# Mutating a minibinder against an NlpC/P60 protein

The target was an NlpC/P60 domain-containing protein from Geobacteraceae.

Target sequence: MKYVLLLLLSLLLFARPSSGGELSRFAVAVGPVPVLNTPDPRAVFGGHDGRTLAVDRCGQLRTLEFVALPGTLFTILEELAVPTGAVYRVTSADYSYPSRSGYYIDSRLVHLKETRLPERVRRLPGREEIVARLEGMAGLPYVWGGNIPTGVEALLQLYPPAGHLDQAGRRRWQLSGVDCSGLLYAATDGFTPRNTSSLVGYGSPVVVAGRSVRQIVDCLAPLDLIAWPGHVLVVLDRERIIESRLDCAHPERGVVISPLGERLKVIMATRRPVDRLSADPGTAAREFVVRRWFRVPFPTHLIP

Starting binder: MEKWELRAVQDKDQGIRYTFYSDKGRFAKAIQPGDDGVEVDLDLKFTFLPIEDIDELTFEEVGEKVIEFLNQ

Folding the sequences together gives this model.
């Protein structure tokens, strides 16, 4: 009797909450889709006067998480009605960075699907092409959450500014530019992880602990990542490194190619090379790792 | 008095994100984009909070300074 009652009570306690999964609606990006951490894109793009972007003192839209690529599959968790249609609260396998306040997209940038479709195809370009694409992005502005070098043109149509924008204003409105990991994401057609939190563990370690600047440079290869919590740089060759970094006084000077040895010396003035970041976040904040993630694929005819 | 808690710290491309919850069910965010302080986002109103030697502080110590600011 007592155990039967406890069993029945535990069955009631384990009754599954109604999942939005049978209401699980899917959406597929038809073009680049800005993913925001707020449900109010018009407050971000236009504000009260229709002319103001919701930026911080550095001119950065901190409400931008990333820009989803065409073909990105979204799972819709919630639909919020707005005058122009809807804003969807979503998840995507392309963006595993957690959020408790949610991620939001404009319904006008996606097609609804009643069934789950395949994930976006992720195709890795060749090494030389990735390096060439990285080089071609030198001089682009830093854009927090950005990974579409030329910007999202649809934003001017979806959220028309109330007034004329000069060319620089149009670029800012379109989110034209890249952040530190968005640089590589753009260069790889979205093959690599989108955030540094994943990149610091991506691929295999390059052994750097205890080594000098010269010793580290000597073991680096093209596309090796120099990474720490909050930043990543990409090795172009033994002489050059590329990054997108924010200078609040000059955000338009985001993507920079630097001499590798000189840049690494600056990094090592405040950060120790390690082969694995410390589990303690305070210690990890003063460290960096080198990750080797690019591997020459085996020819397909040699794989059974 | 509204009481705030640091609930999450996540790195985000050239910045660290802090997420705060209040005992009244509100959220606030702070973004550490560099070495001179954090941008505090409360209801899409950004306020810069300067923090000297922020690179020498733990994430918890930064979070405590933001909570002090939020409680003003």
């Amino acid at each position: 009797m007592k155990y039967v009652l406890l069993l029945l009570l535990s069955l009631l306690l384990f009754a599954r909450p109604s999942s939005g999964g049978e209401l699980s609606r899917f959406a597929v990006a038809v073009g680049p889709v800005p993913v925001l951490n707020t449900p109010d894109p018009r407050a971000v793009f236009g504000g009260h006067d229709g002319r103001t972007l919701a930026v911080d003192r550095c001119g950065q839209l901190r409400t931008l998480e990333f820009v989803a690529l065409p073909g990105t599959l979204f799972t819709i968790l919630e639909e919020l009605a707005v005058p122009t249609g809807a804003v969807y609260r979503v998840t995507s396998a392309d963006y595993s960075y957690p959020s408790r306040s949610g991620y939001y997209i404009d319904s006008r940038l996606v097609h609804l699907k009643e069934t789950r479709l395949p994930e976006r195809v992720r195709r890795l370009p060749g090494r030389e092409e990735i390096v060439a694409r990285l080089e071609g992005m030198a001089g682009l502005p830093y854009v927090w959450g950005g990974n579409i070098p030329t910007g999202v043109e649809a934003l001017l149509q979806l959220y028309p500014p109330a007034g004329h924008l000069d060319q620089a204003g149009r670029r800012r409105w379109q989110l034209s530019g890249v952040d530190c990991s968005g640089l590589l994401y753009a260069a790889t057609d979205g093959f690599t992880p989108r955030n540094t939190s994943s990149l610091v563990g991506y691929g295999s370690p390059v052994v750097v602990a205890g080594r000098s600047v010269r010793q580290i440079v000597d073991c680096l290869a093209p596309l090796d990542l120099i990474a720490w919590p909050g930043h990543v740089l990409v090795v172009l060759d033994r002489e050059r490194i590329i990054e997108s970094r924010l200078d609040c006084a000059h955000p338009e000077r985001g993507v920079v190619i630097s001499p590798l040895g000189e840049r690494l010396k600056v990094i090592m003035a405040t950060r120790r090379p390690v082969d694995r970041l410390s589990a303690d976040p305070g210690t990890a904040a003063r460290e960096f790792v080198v990750r080797r993630w690019f591997r020459v694929p085996f020819p397909t005819h040699l794989i059974p | 008095m509204e009481k705030w808690e640091l609930r999450a710290v996540q790195d985000k491309d050239q910045g660290i994100r802090y997420t705060f919850y209040s005992d009244k069910g509100r959220f606030a965010k702070a973004i550490q984009p560099g070495d001179d302080g954090v941008e505090v986002d409360l209801d899409l109103k950004f306020t810069f909070l300067p923090i000297e030697d922020i690179d020498e502080l733990t994430f918890e110590e930064v979070g405590e300074k933001v909570i002090e600011f939020l409680n003003q």

All structures and binding changes described here were predicted by computation, and none was measured.

## Round 1: Y21E

The Y21E mutation increased predicted affinity greatly. On the binder's second strand, Tyr21 had rested against the target's Arg100, and glutamate turned that contact into a salt bridge. Arg100 also lay near the binder's positively charged Arg7, so a negative partner probably suited this spot especially well. The variant became the running best.

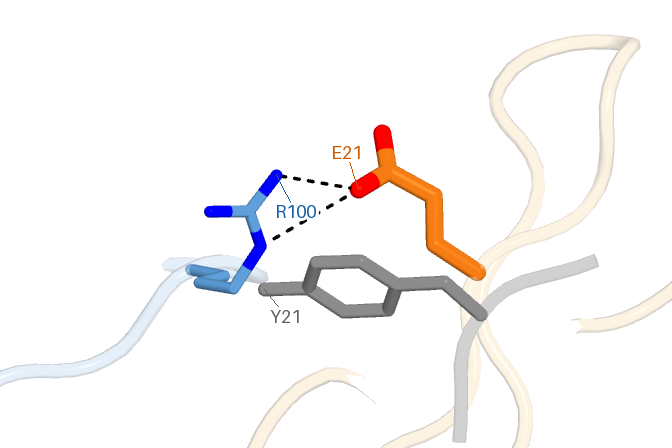
Y21E beside the target's Arg100, with the old side chain in gray, the new one in orange and target residues in blue. In every panel, a dashed line is a polar contact in that particular model; the text goes by what most predictions agree on, which may be fewer bonds.

## Round 2: D11Y/K12M

D11Y/K12M was superior by the score and was carried forward. Both positions lie on the binder's first strand, where Tyr11 packed against the target's Pro229, as aspartate had. Met12 kept lysine's contact with the target's Trp144 but gave up those with Glu65 and Asn195, along with a salt bridge to Asp179.

Burying a charge is costly, so methionine may have been a better neighbor for the tryptophan ring. Neither mutation was tested alone, however, so the credit belongs to the pair.

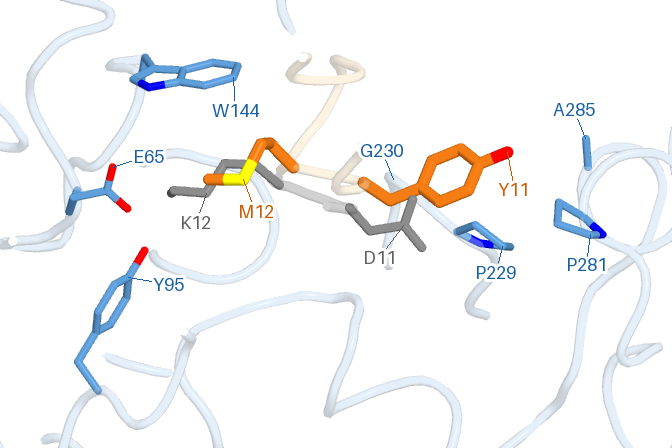
D11Y and K12M among target residues including Glu65, Trp144 and Pro229.

## Round 3: I31M/F48L

Predicted affinity was essentially unchanged by I31M/F48L, and the running best stayed in place. Met31, on the binder's third strand, touched the target's Arg62 and Trp144 just as isoleucine had. Leu48, on the fifth, took over phenylalanine's contact with the target's Arg57. These hydrophobic exchanges apparently offered little that was new.

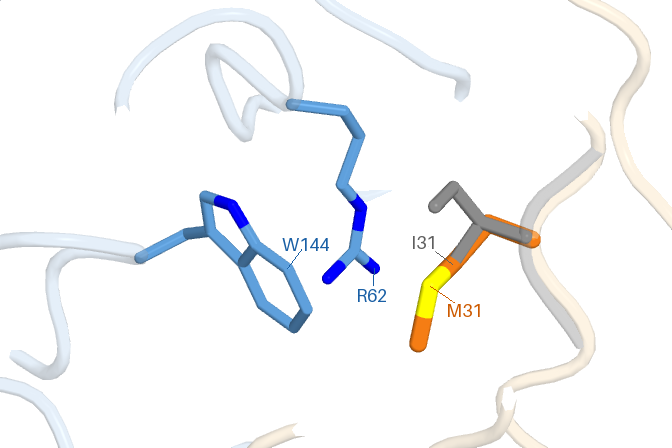
I31M next to the target's Arg62 and Trp144.

## Round 4: F46L

With F46L, predicted affinity decreased. The binder's Phe46 had reached from the fifth strand across the target's Ala54, Val55, Asp56 and Arg62, whereas leucine met only Val55 and Asp56. A broad, flat ring seems to cover this loop better than a smaller, branched side chain. Phenylalanine was retained.

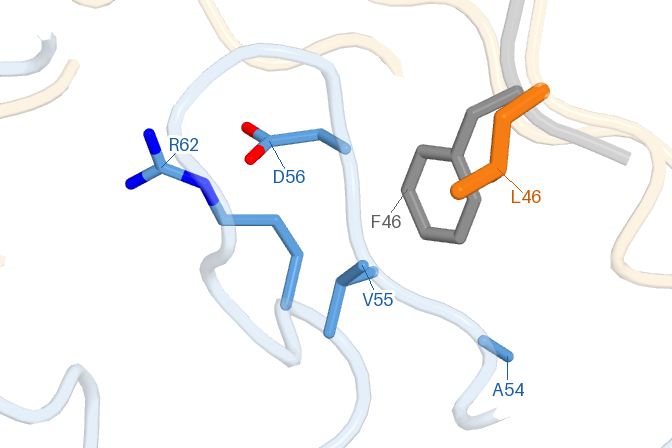
F46L with the target's Ala54, Val55, Asp56 and Arg62.

## Round 5: R17K/F27W

R17K/F27W proved far inferior by the score and was dropped. In the running best, the binder's Arg17 formed a salt bridge from the second strand to the target's Glu65, while Phe27 on the third lay against the target's Arg100 and Ser101. The variant could not be placed reliably on the target, leaving its contacts unknown. Lysine's shorter reach and tryptophan's bulk are both possible causes.

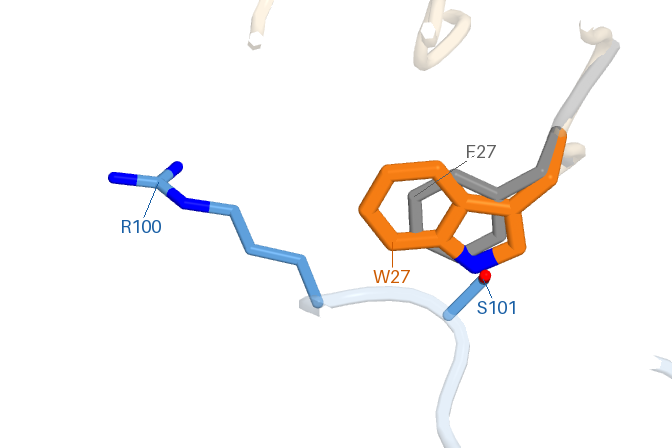
F27W near the target's Arg100 and Ser101.

## Round 6: L44Y/F48E

Predicted affinity decreased sharply with L44Y/F48E, and neither mutation was kept. The binder's Leu44, in a loop, had nestled against the target's Thr38, Ala43 and Val44, and its Phe48 had leaned on the target's Arg57. Tyrosine may have been too large for leucine's place, but the modelled arrangement was too uncertain to show this, or whether glutamate paired with Arg57.

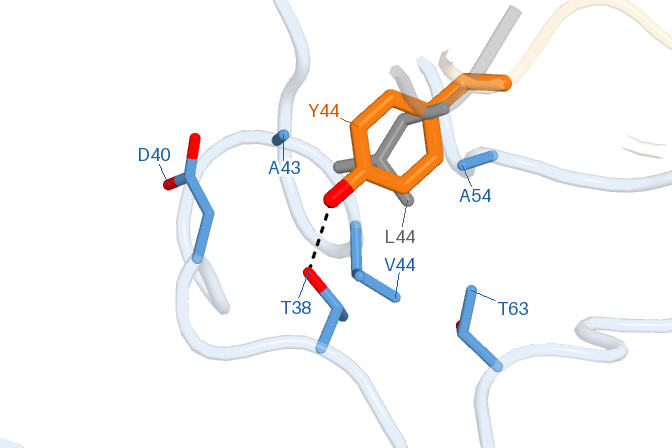
L44Y amid target residues including Thr38, Ala43 and Val44.

## Round 7: D13E/L44A

D13E/L44A brought a large decrease in predicted affinity and was set aside. From a binder loop, Asp13 had made a web of hydrogen bonds with the target's Tyr142, Cys180, Ser181 and Thr196. Glutamate, longer by a carbon, kept some but lost those to Tyr142 and to the backbones of Cys180 and Thr196. Meanwhile, the binder's Ala44 only grazed the patch leucine had filled. Poorer hydrogen bonding, lost packing or both could explain the result.

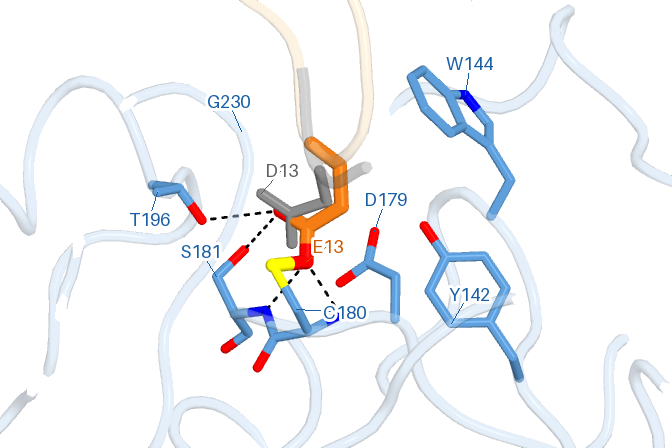
D13E surrounded by target residues including Tyr142, Cys180, Ser181 and Thr196.

## Round 8: R17K/F46I

By the score, R17K/F46I was far inferior to the running best, which stood. The binder's Lys17 preserved the salt bridge to the target's Glu65, but Ile46 touched only the target's Ala54, losing Val55, Asp56 and Arg62. The binder's Gln10 also lost its hydrogen bond to the backbone of the target's Pro98. Given round 4, removing the ring probably hurt, although R17K may have contributed too.

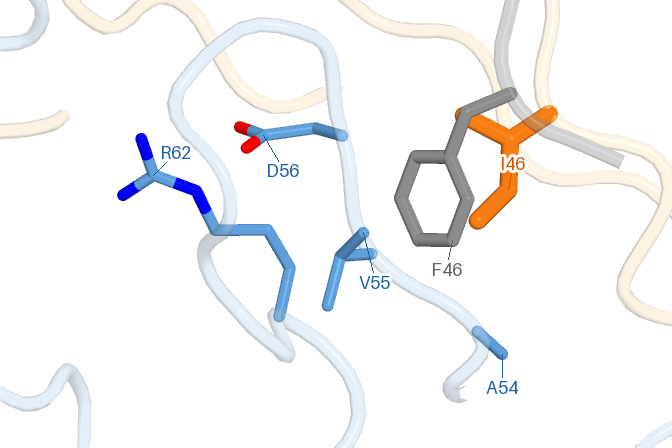
F46I alongside the target's Ala54, Val55, Asp56 and Arg62.

## Round 9: R7T/F48N

R7T/F48N left predicted affinity about the same and was not adopted. On the binder's first strand, Thr7 removed a positive charge from beside the target's Arg100 but hardly reached that residue, so relief from repulsion may have been offset by lost packing. The binder's Asn48 still lay against the target's Arg57. Together with round 3, this suggested that position 48 did not require a ring.

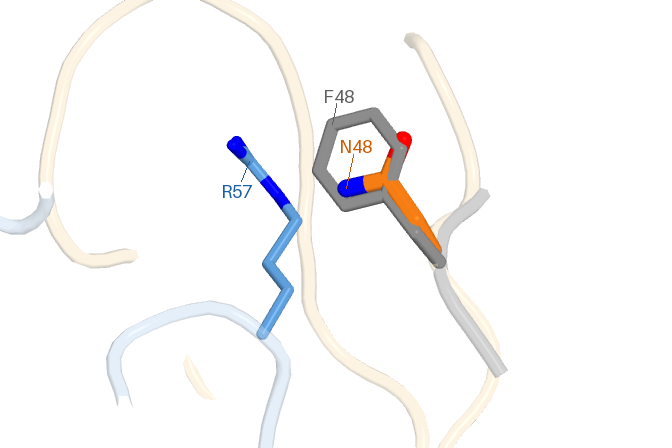
F48N beside the target's Arg57.

## Round 10: L44H

L44H decreased predicted affinity, so leucine stayed. Histidine gained a hydrogen bond to the target's Thr38 and still touched Ala43, but lost contact with Val44. The added polar bond apparently did not repay the loss of hydrophobic packing.

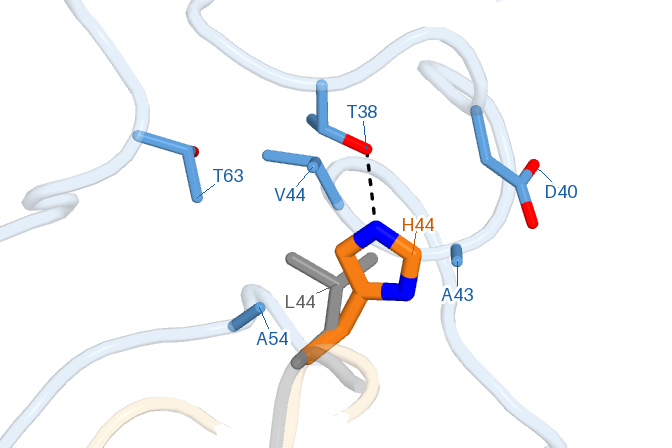
L44H with nearby target residues including Thr38, Ala43 and Val44.

## Round 11: R7I/I31Y

Predicted affinity increased with R7I/I31Y, making this variant the running best. The binder's Ile7 packed against the target's Arg100 without arginine's repelling charge. Its Tyr31 kept the contacts with the target's Arg62 and Trp144 while adding hydrogen bonds to Asn37 and the Arg62 backbone. Each mutation plausibly improved the polar chemistry without sacrificing packing, though their contributions were not separated.

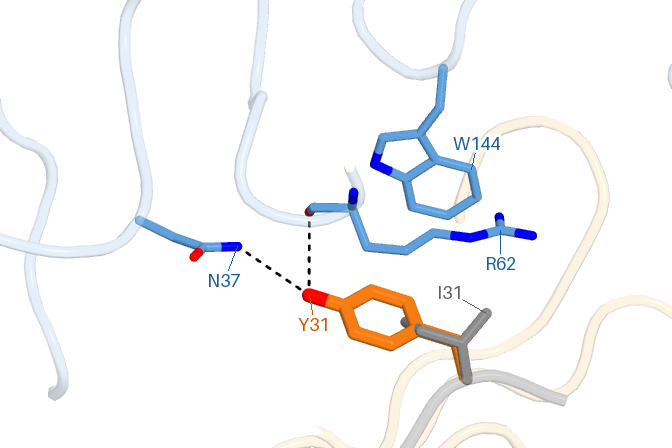
I31Y among the target's Asn37, Arg62 and Trp144.

## Round 12: L44R

The L44R variant was inferior by the score and was discarded. Like histidine, arginine touched the target's Thr38 and Ala43 but not Val44. That shared loss strengthened the inference that this patch prefers a compact, nonpolar side chain.

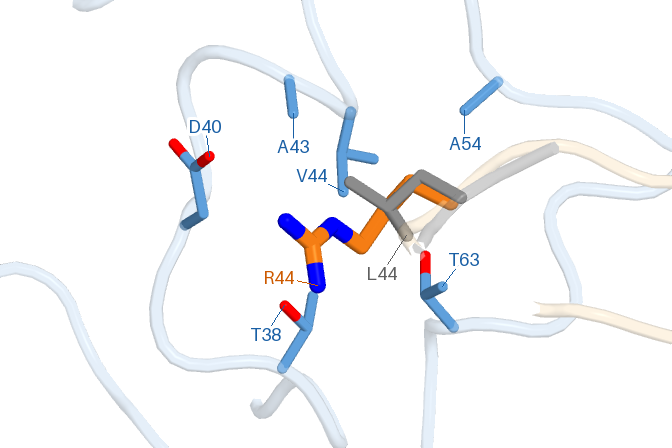
L44R near target residues including Thr38, Asp40, Ala43 and Val44.

## Round 13: Y11Q

Y11Q made no appreciable difference to predicted affinity, and the binder kept Tyr11. Glutamine maintained contact with the target's Pro229 and added Gly230. Nearby, the binder's Asp13 traded some contacts, gaining a hydrogen bond to the target's Thr196 and losing a salt bridge to Arg194. An aromatic ring therefore seemed dispensable at position 11.

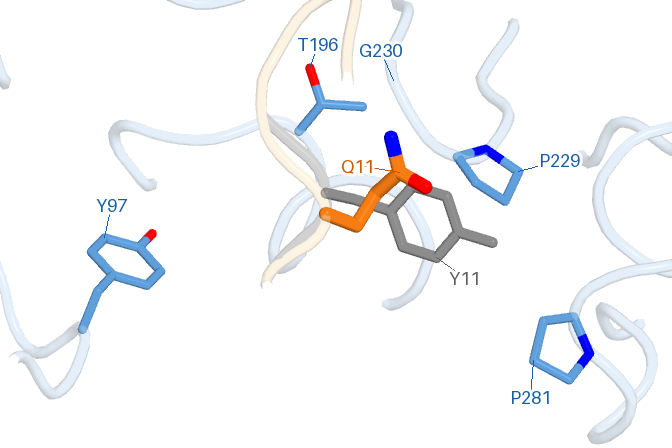
Y11Q with target residues including Thr196, Pro229 and Gly230.

## Round 14: Q14W/L44M

A steep decrease in predicted affinity followed Q14W/L44M, and the pair was rejected. In the binder loop next to Asp13, Gln14 had hydrogen-bonded to the backbone of the target's Leu246. Tryptophan lost that bond while adding packing against the target's Tyr142 and His231. The binder's Met44 retained leucine's partners and also reached the target's Thr63. The lost bond may have mattered, but the contacts do not readily explain so large a drop.

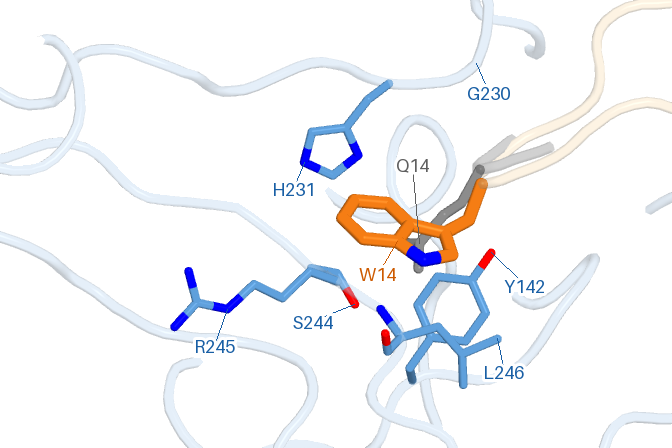
Q14W amid target residues including Tyr142, His231, Arg245 and Leu246.

## Round 15: Q10N/F46S

Q10N/F46S was inferior by the score, leaving the running best unchanged. On the binder's first strand, Gln10 had touched the target's Tyr97 and bonded to the Pro98 backbone, whereas the shorter asparagine made no lasting contact. The binder's Ser46 reached only the target's Asp56, losing Val55 and Arg62. Shortening either side chain could have caused the decline.

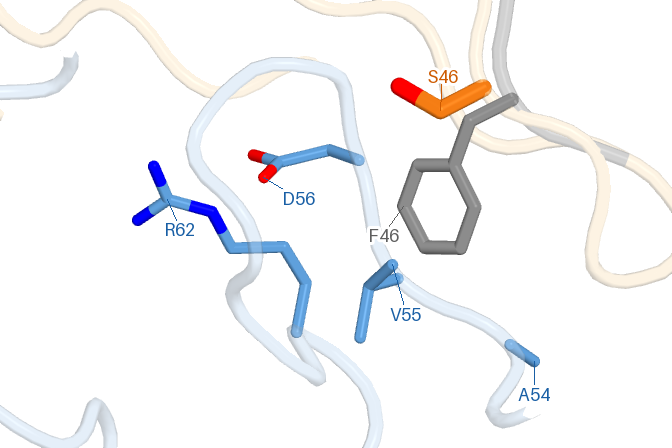
F46S beside the target's Ala54, Val55, Asp56 and Arg62.

## The final design: R7I/D11Y/K12M/Y21E/I31Y

The best design overall was the round 11 variant, which included the mutations from rounds 1 and 2. It was far superior to the start by the score, and its interface was predicted with confidence.

Final binder: MEKWELIAVQYMDQGIRYTFESDKGRFAKAYQPGDDGVEVDLDLKFTFLPIEDIDELTFEEVGEKVIEFLNQ

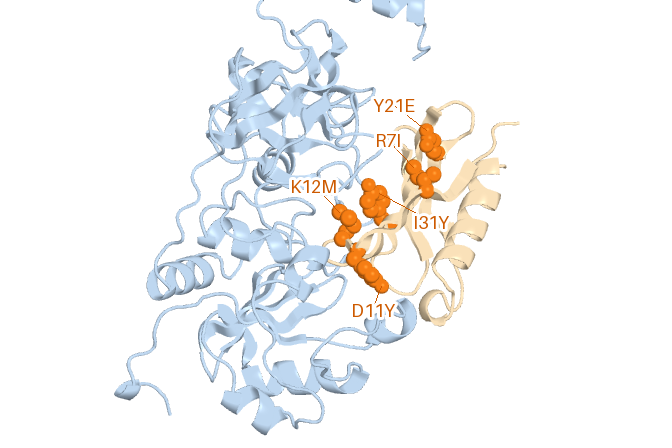
The whole final complex, with the target in pale blue, the binder in pale orange and side chains that differ from the start as orange spheres.

## What this target wants from a binder

The predictions most clearly favored glutamate at binder position 21, facing the target's Arg100. As parts of paired mutations, they also favored uncharged packing from Ile7 against that arginine, Met12 against the target's Trp144, and a tyrosine at 31 able to both pack and hydrogen-bond.

Among the binder's original residues, the evidence was strongest for keeping an aromatic ring at 46 and a nonpolar leucine at 44. Its Gln10, Asp13, Gln14 and Arg17 supplied modelled polar contacts, and Phe27 supplied packing. These look worth preserving, although each was changed only alongside another mutation. Positions 11 and 48 appeared more tolerant.

The predictions argued against shrinking position 46, putting polar or charged residues at 44 and, less certainly, lengthening 13 or enlarging 14. Across these variants, they tended to favor new hydrogen bonds where the existing packing survived.